# Designing a minibinder against an ABC transporter domain-containing protein

Target sequence: MIISENVSLIYPDKTQALFDVNLEIKPGELVYITGPSGSGKTSFLKLLMGMEFPTSGSLSVLGETINKSNYGNIQKLRRKIGPVFQEFKLIQGRTALENVMMGMRFLGIKPKLMKEQAHEALEKVGLGHKKYSKVENLSWGESQRVAIARAVARKPLLILADEPTGNLDYDNAINILKLLKSFREEDITVIITTHATHLINNEKDAMFINVYKGRITAERKGLAV

Starting binder sequence: DDDDEFDISELAKDLADEAKHVADALKNDKSDYAKIFLAQFEDNVEVFLELLKKNDDDDDDDD

Predicted starting complex, target first:
Amino acid sequence: MIISENVSLIYPDKTQALFDVNLEIKPGELVYITGPSGSGKTSFLKLLMGMEFPTSGSLSVLGETINKSNYGNIQKLRRKIGPVFQEFKLIQGRTALENVMMGMRFLGIKPKLMKEQAHEALEKVGLGHKKYSKVENLSWGESQRVAIARAVARKPLLILADEPTGNLDYDNAINILKLLKSFREEDITVIITTHATHLINNEKDAMFINVYKGRITAERKGLAV
Amino acid sequence: DDDDEFDISELAKDLADEAKHVADALKNDKSDYAKIFLAQFEDNVEVFLELLKKNDDDDDDDD
Repeated sequence: MIISENVSLIYPDKTQALFDVNLEIKPGELVYITGPSGSGKTSFLKLLMGMEFPTSGSLSVLGETINKSNYGNIQKLRRKIGPVFQEFKLIQGRTALENVMMGMRFLGIKPKLMKEQAHEALEKVGLGHKKYSKVENLSWGESQRVAIARAVARKPLLILADEPTGNLDYDNAINILKLLKSFREEDITVIITTHATHLINNEKDAMFINVYKGRITAERKGLAV
Repeated sequence: DDDDEFDISELAKDLADEAKHVADALKNDKSDYAKIFLAQFEDNVEVFLELLKKNDDDDDDDD
């Protein structure tokens, strides 16, 4: 699924965001990436989406090497990724249904199937009754559910959620995490970044990646205990 | 309602709306969001251009 071998990332201003990252994420894993703001979590997600390229080392995502020479295959790779970004990733002035359909509009999915999948995704996140609501009229929790529906409607192999609970109260944050976990399957990997470790301290069957000043450590918890 | 074919003019309208949201984010001093929206816009423009090329050369999609 994801294989990182000695990956470092240095931005053009010479800031080194990641130092010699080594890890493997297998298909169907639930992964939590933790660490303080500015530690390198978002830089790592950008690498996984092929929006940044390793300065050194080797990174493979869904069987594709993440480098500039493979750009056309990386664009196809992004079709298999369902991104969930922190708040305000929705197109204002459009309905929840329209926003979910935008996530599939450029994937070659036929219009009839696209609408069916968008409708189904909104039902799965508990917003079927608000599919025609303009997104500016939704609560923060409802807006994030629309963003999750947009990500899952495209039938991804990899769901990447960046701080998906960062603007939510405790009860809504717990419910969003439960919702994201519910989409994990044998062939669907879910990766969630968060600095709110109190929300995940009871997780027992997940991979935990800690990022601190660009350095990554990883641990799997689960049946091996 | 319609047939099950892509409508290029509707895709172009969607690209225009995405570009407007980049501009709106910049106007509201939300440059991080503008960068995210711009990246999504760029990916969708590349797909749109590929669809236009296929319409000129030949038929269906390869993927």

All structures and binding effects here are computed, not measured, and may be mistaken.

## Trial 1

Against the starting design, our first template, the binder mutations D4E, D14K and D61S likely lose on binding. The variant has no reliably modelled pose. In the template, D4 touches the target's K110 and K112, D61 has no stable partner, and D14 forms salt bridges with the target's R94 and R105. A lysine facing those arginines may be repelled, though the mutations are not tested separately. The template stays.

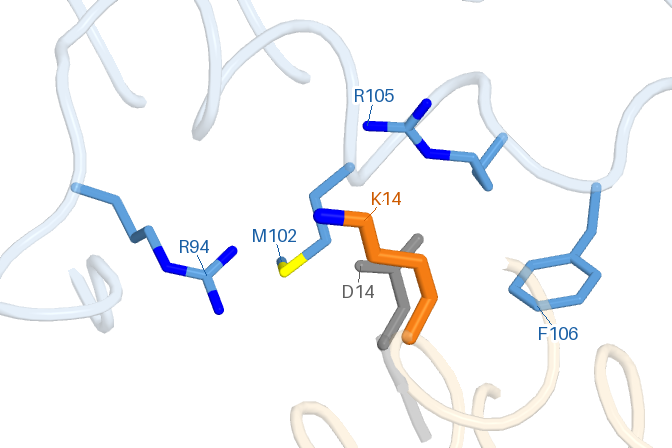
D14K beside target R94, M102, R105 and F106, with the old side chain gray, the new one orange and target residues blue. In every panel, a dashed line is a polar contact in that particular model; some don't hold up in repeat predictions, and the text doesn't count them.

## Trial 2

Relative to the template, H21Q probably binds the same. In the binder's first helix, glutamine keeps the histidine's contact with target I91 and adds a hydrogen bond to the backbone of K89. Meanwhile, binder F37 shifts from target K89 to F88. An extra hydrogen bond need not bring a net gain, and the mutation is not kept.

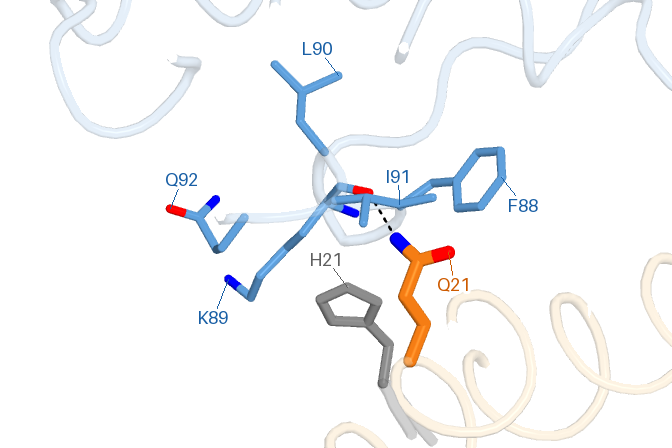
H21Q near target F88, K89 and I91.

## Trial 3

The A39V variant is predicted to associate with the target more readily than the template does. Alanine in the second helix touches target M51, while valine reaches both M51 and R78. The branched side chain probably fills space that a methyl group leaves open. This variant becomes the template.

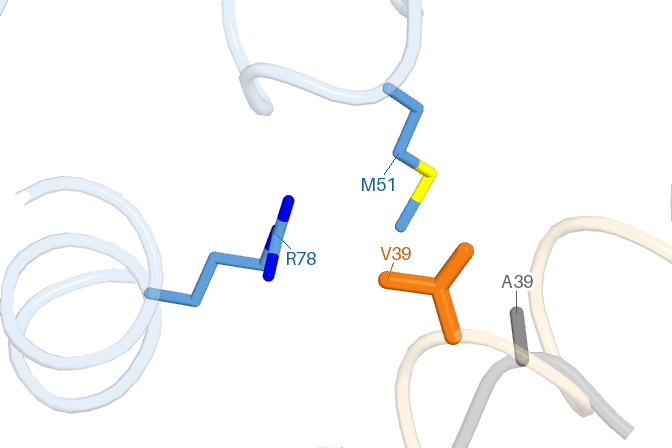
A39V with target M51 and R78.

## Trial 4

The predicted binding outcome for E5V with D43S, compared with the template, is a large loss. No dependable pose emerges. Binder E5 only grazes target P111, whereas D43, in the second helix, hydrogen-bonds to Q75 and forms a salt bridge with R78. Serine is shorter and uncharged, making D43S the likelier cause. Both mutations are dropped.

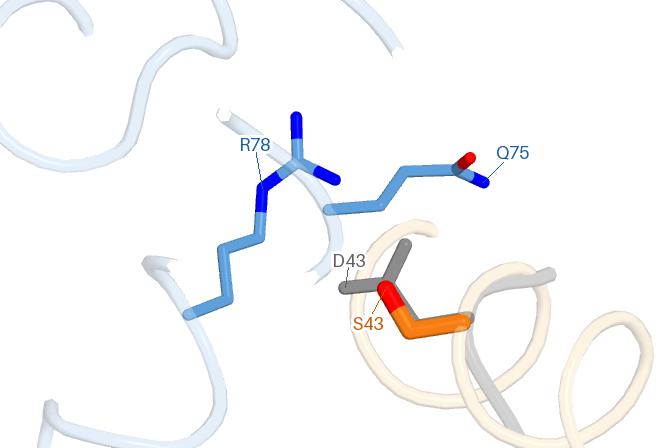
D43S with target Q75 and R78.

## Trial 5

With L11M and H21Q in place, modelled binding is stronger than for the template. Methionine lies against target R105 and F106, as leucine did in the first helix. Q21 hydrogen-bonds to the target's K89 backbone and touches F88 and I91, and binder E10 gains a salt bridge with R105.

Since H21Q tied on an earlier template, the flexible methionine may be the difference, but the pair could also work together. Both enter the template.

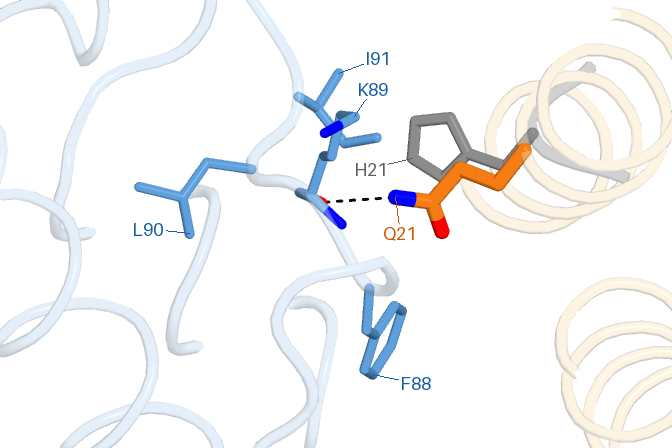
H21Q among target F88, K89, L90 and I91.

## Trial 6

The variant with D14M and D32E is expected to bind about as strongly as the template. M14 gives up the salt bridges to target R94 and R105 but still rests on M102, R105 and F106, so nonpolar contact may compensate. At the start of the second helix, E32 keeps the salt bridge to target K46 and also reaches T42. Neither is adopted.

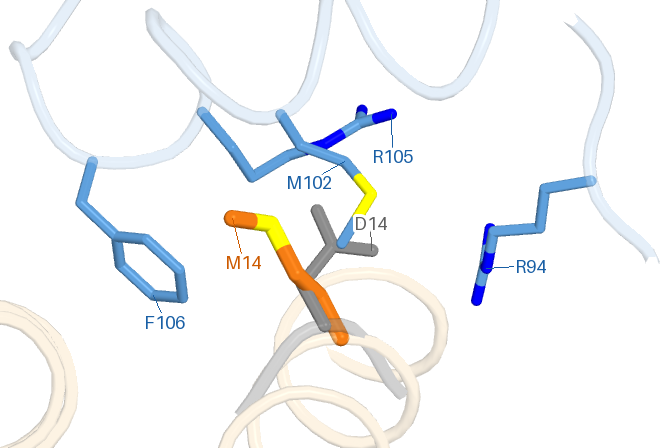
D14M with target R94, M102, R105 and F106.

## Trial 7

Against the template, V39I likely ties on binding. Isoleucine meets the same target residues as valine, M51 and R78, which suggests that valine is already large enough here. V39 stays.

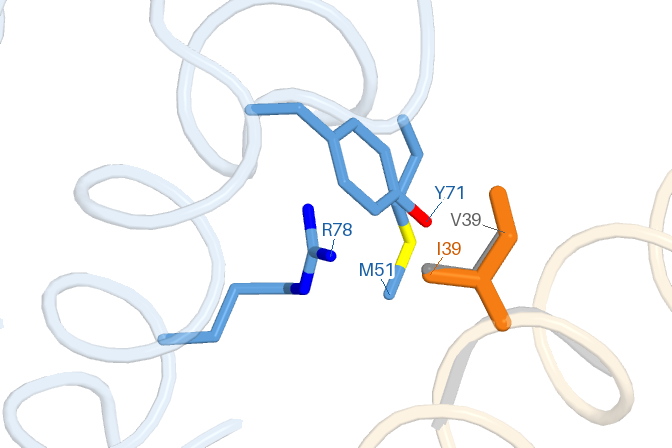
V39I near target M51, Y71 and R78.

## Trial 8

Relative to the template, D4E with D32I probably binds the same. In the binder's opening loop, E4 loses the hydrogen bond to the target's K112 backbone and only brushes K110. I32 trades the K46 salt bridge for contact with target T42. Either these polar links are dispensable, or new contacts from binder Y33 and F37 to target F85 offset their loss. The template is unchanged.

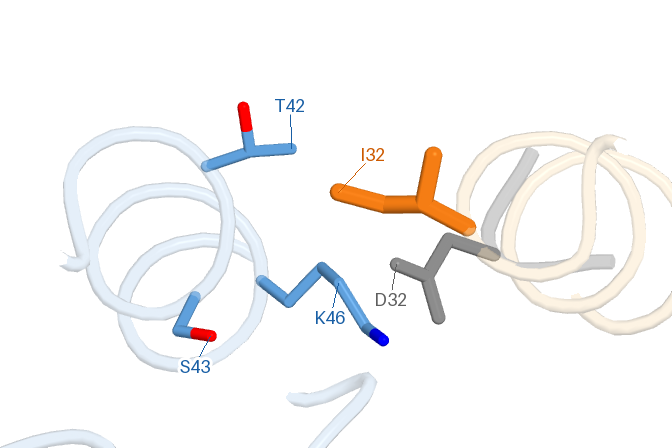
D32I near target T42, S43 and K46.

## Trial 9

The variant carrying Y33R and N44V is predicted to associate far less readily than the template. It has no trustworthy pose. Both sites are in the second helix, where Y33 lies against target E87 and hydrogen-bonds to D162, and N44 touches F106. Arginine might seem suited to those acids, but it lacks tyrosine's ring, and branched valine may fit poorly in place of asparagine. Either could be responsible, and both are discarded.

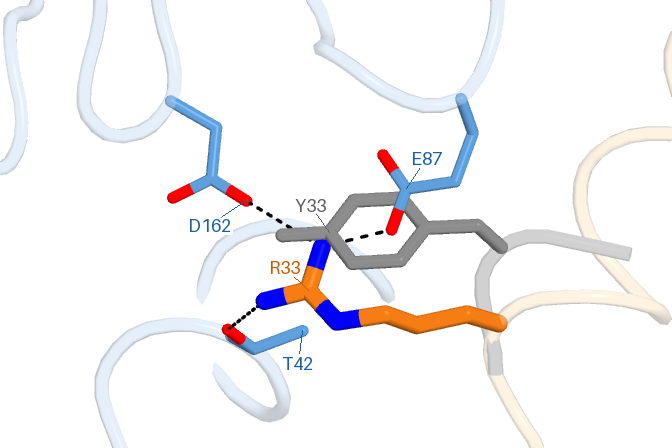
Y33R with target T42, E87 and D162.

## Trial 10

For L15H with V39I, the computed outcome against the template is a large loss of binding. The complex cannot be modelled with confidence. V39I alone was neutral on this template, which points to L15H. Leucine in the first helix contacts target F106, and a polar histidine probably suits that hydrophobic spot badly. The template stands.

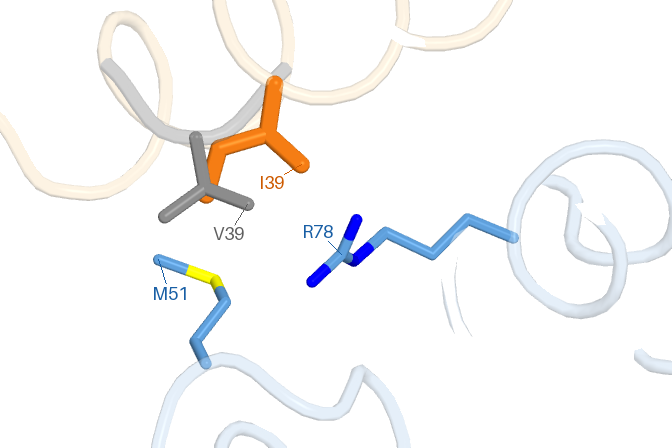
V39I with target M51 and R78.

## Trial 11

With D4Y and D14L in place, predicted binding is about the same as for the template. Y4 exchanges the hydrogen bond to target K112 for contact with K110. L14, like methionine earlier, loses the salt bridges but still meets target M102, R105 and F106. Position 14 thus appears to accept an acid or a nonpolar chain, so repulsion explains trial 1 better than missing salt bridges do. Neither mutation is retained.

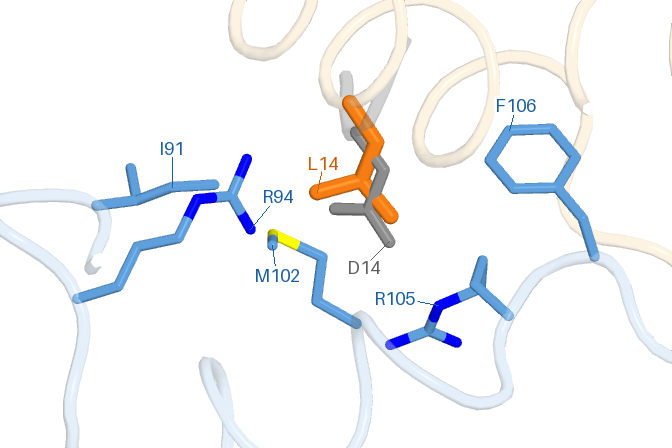
D14L with target R94, M102, R105 and F106.

## Trial 12

In the predictions, the variant with E18M and F37Y seems to bind about as strongly as the template. M18, in the first helix, makes only glancing contact with target M102, which glutamate rested against. Y37 preserves the ring's contacts with target E87 and F88 and adds a hydrogen bond to the E87 backbone. The effects may be small or may cancel, and the template stays.

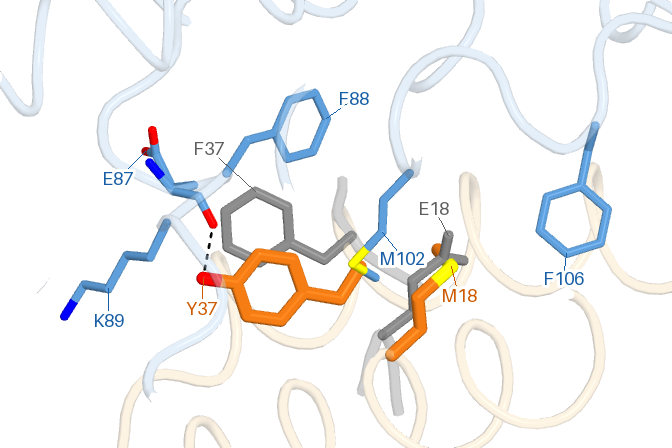
F37Y and E18M with target E87, F88, K89, M102 and F106.

## Trial 13

Against the template, D14L, L15S and D17Y together likely lose heavily on binding. No convincing pose results. D14L was tolerated in trial 11, so suspicion falls on its neighbours. Small, polar serine would give up leucine's hydrophobic contact with target F106, while tyrosine removes the salt bridge from binder D17 to target R94. Their effects cannot be separated, and none of the three is kept.

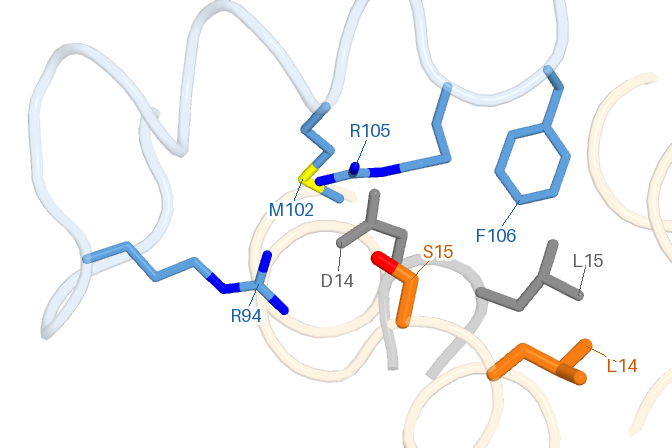
D14L and L15S laid onto the earlier design's pose, with target R94, M102, R105 and F106.

## Trial 14

Relative to the template, D4F with L15F probably binds much worse. F4 loses the hydrogen bond to target K112 and finds no lasting partner, while F15 still touches F106. Binder F6 and E46 also lose hold of target K110 and Q75, respectively.

The contacts do not fully explain so large a drop. Position 4 has tolerated an aromatic ring before, so the bulkier F15 may be disturbing the fit. Both mutations are rejected.

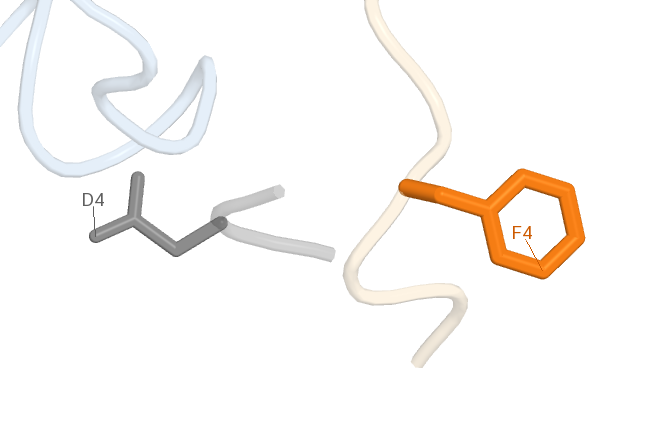
D4F, with the old binder laid onto the new pose and no target residue close enough to draw.

## Trial 15

The D4N variant is expected to associate as readily as the template. Asparagine retains the hydrogen bond to the target's K112 backbone and also rests against that residue. The negative charge therefore seems unnecessary in this loop. D4 stays.

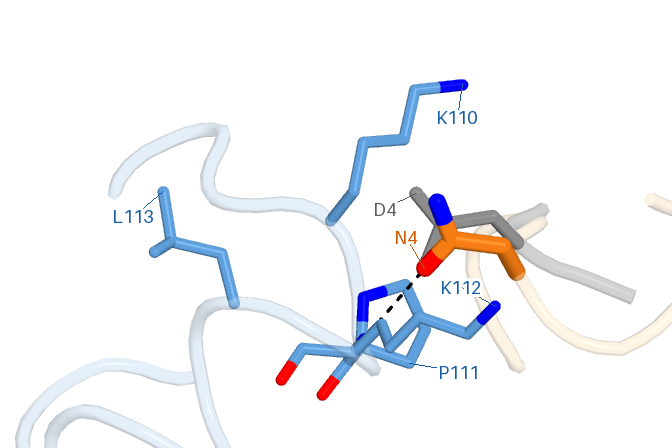
D4N beside target K110, P111, K112 and L113.

## Trial 16

The predicted binding outcome for L15Y with D32M, measured against the template's prediction, is a large loss. There is no reliable pose. Binder D32 has already given up its salt bridge to target K46 in a variant that tied, so tyrosine beside target F106 is the stronger suspect. Smaller, polar and aromatic replacements for L15 all accompany large losses, suggesting a need for leucine's shape as well as its hydrophobicity. The template is kept.

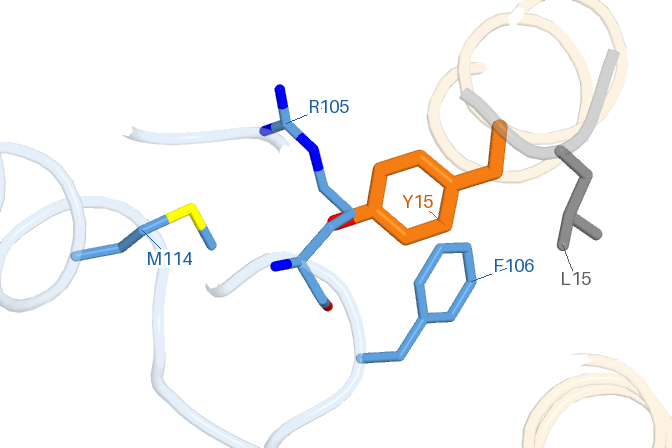
L15Y laid onto the earlier design's pose, with target R105, F106 and M114.

## Trial 17

With A25L and E46D in place, computed binding is stronger than for the template. A25, in the first helix, has no stable target contact, but leucine reaches E87. In the second helix, the shorter D46 keeps the hydrogen bond to target Q75. Binder Y33 and I36 also gain contacts with target F85 and F88, respectively. Fuller packing around this target segment is a plausible cause, though neither mutation is isolated. Both are carried forward.

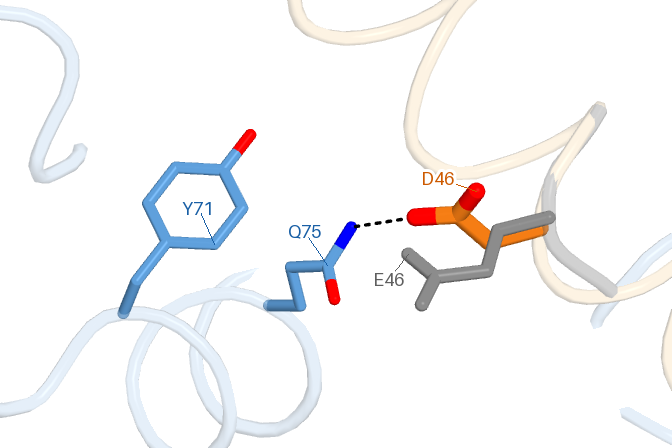
E46D near target Y71 and Q75.

## Trial 18

The variant with E10A, N28R and L49R is predicted to bind more strongly than the template. A10 loses the salt bridges to target R94 and R105 but still touches R105. Late in the first helix, where N28 had no stable partner, R28 forms a salt bridge with target E87 and a hydrogen bond to its backbone, despite lying near the positive K89. Position 49 stays clear of the target. The E87 pairing may drive the gain, but the three are tested only together, and all are kept.

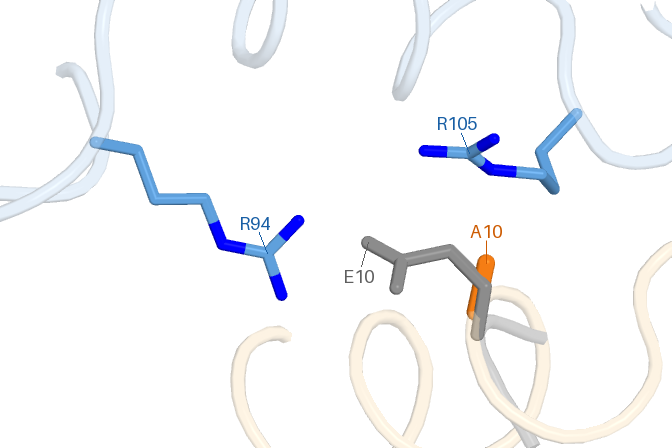
E10A with target R94 and R105.

## What the predictions favor

The best design combines E10A, L11M, H21Q, A25L, N28R, A39V, E46D and L49R, and is predicted to bind far better than the start.

Final binder sequence: DDDDEFDISAMAKDLADEAKQVADLLKRDKSDYAKIFLVQFEDNVDVFRELLKKNDDDDDDDD

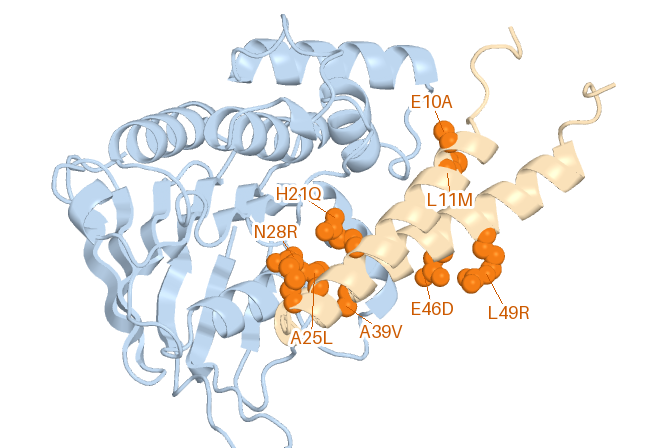
The final complex, with the target pale blue, the binder pale orange and side chains that differ from the start as orange spheres.

The predictions favor nonpolar cover for the target's F106, with methionine at binder position 11 and leucine at 15. Position 15 looks the most demanding, although it is never changed alone. Against target M51 and R78, position 39 prefers valine or isoleucine to alanine. Along the target's E87–K89 loop, the favored combination is Q21 for a backbone hydrogen bond, L25 for packing and R28 for charge pairing, with aromatic rings at 33 and 37.

The acids at binder positions 17 and 43, paired with target R94 and R78, are worth preserving along with Y33 and N44, though the evidence comes from combined mutations. Positions 4 and 32 are more forgiving, and 14 accepts aspartate, methionine or leucine. The predictions argue against a positive charge at 14, against polar or aromatic replacements for L15, and against assuming that every added hydrogen bond improves binding.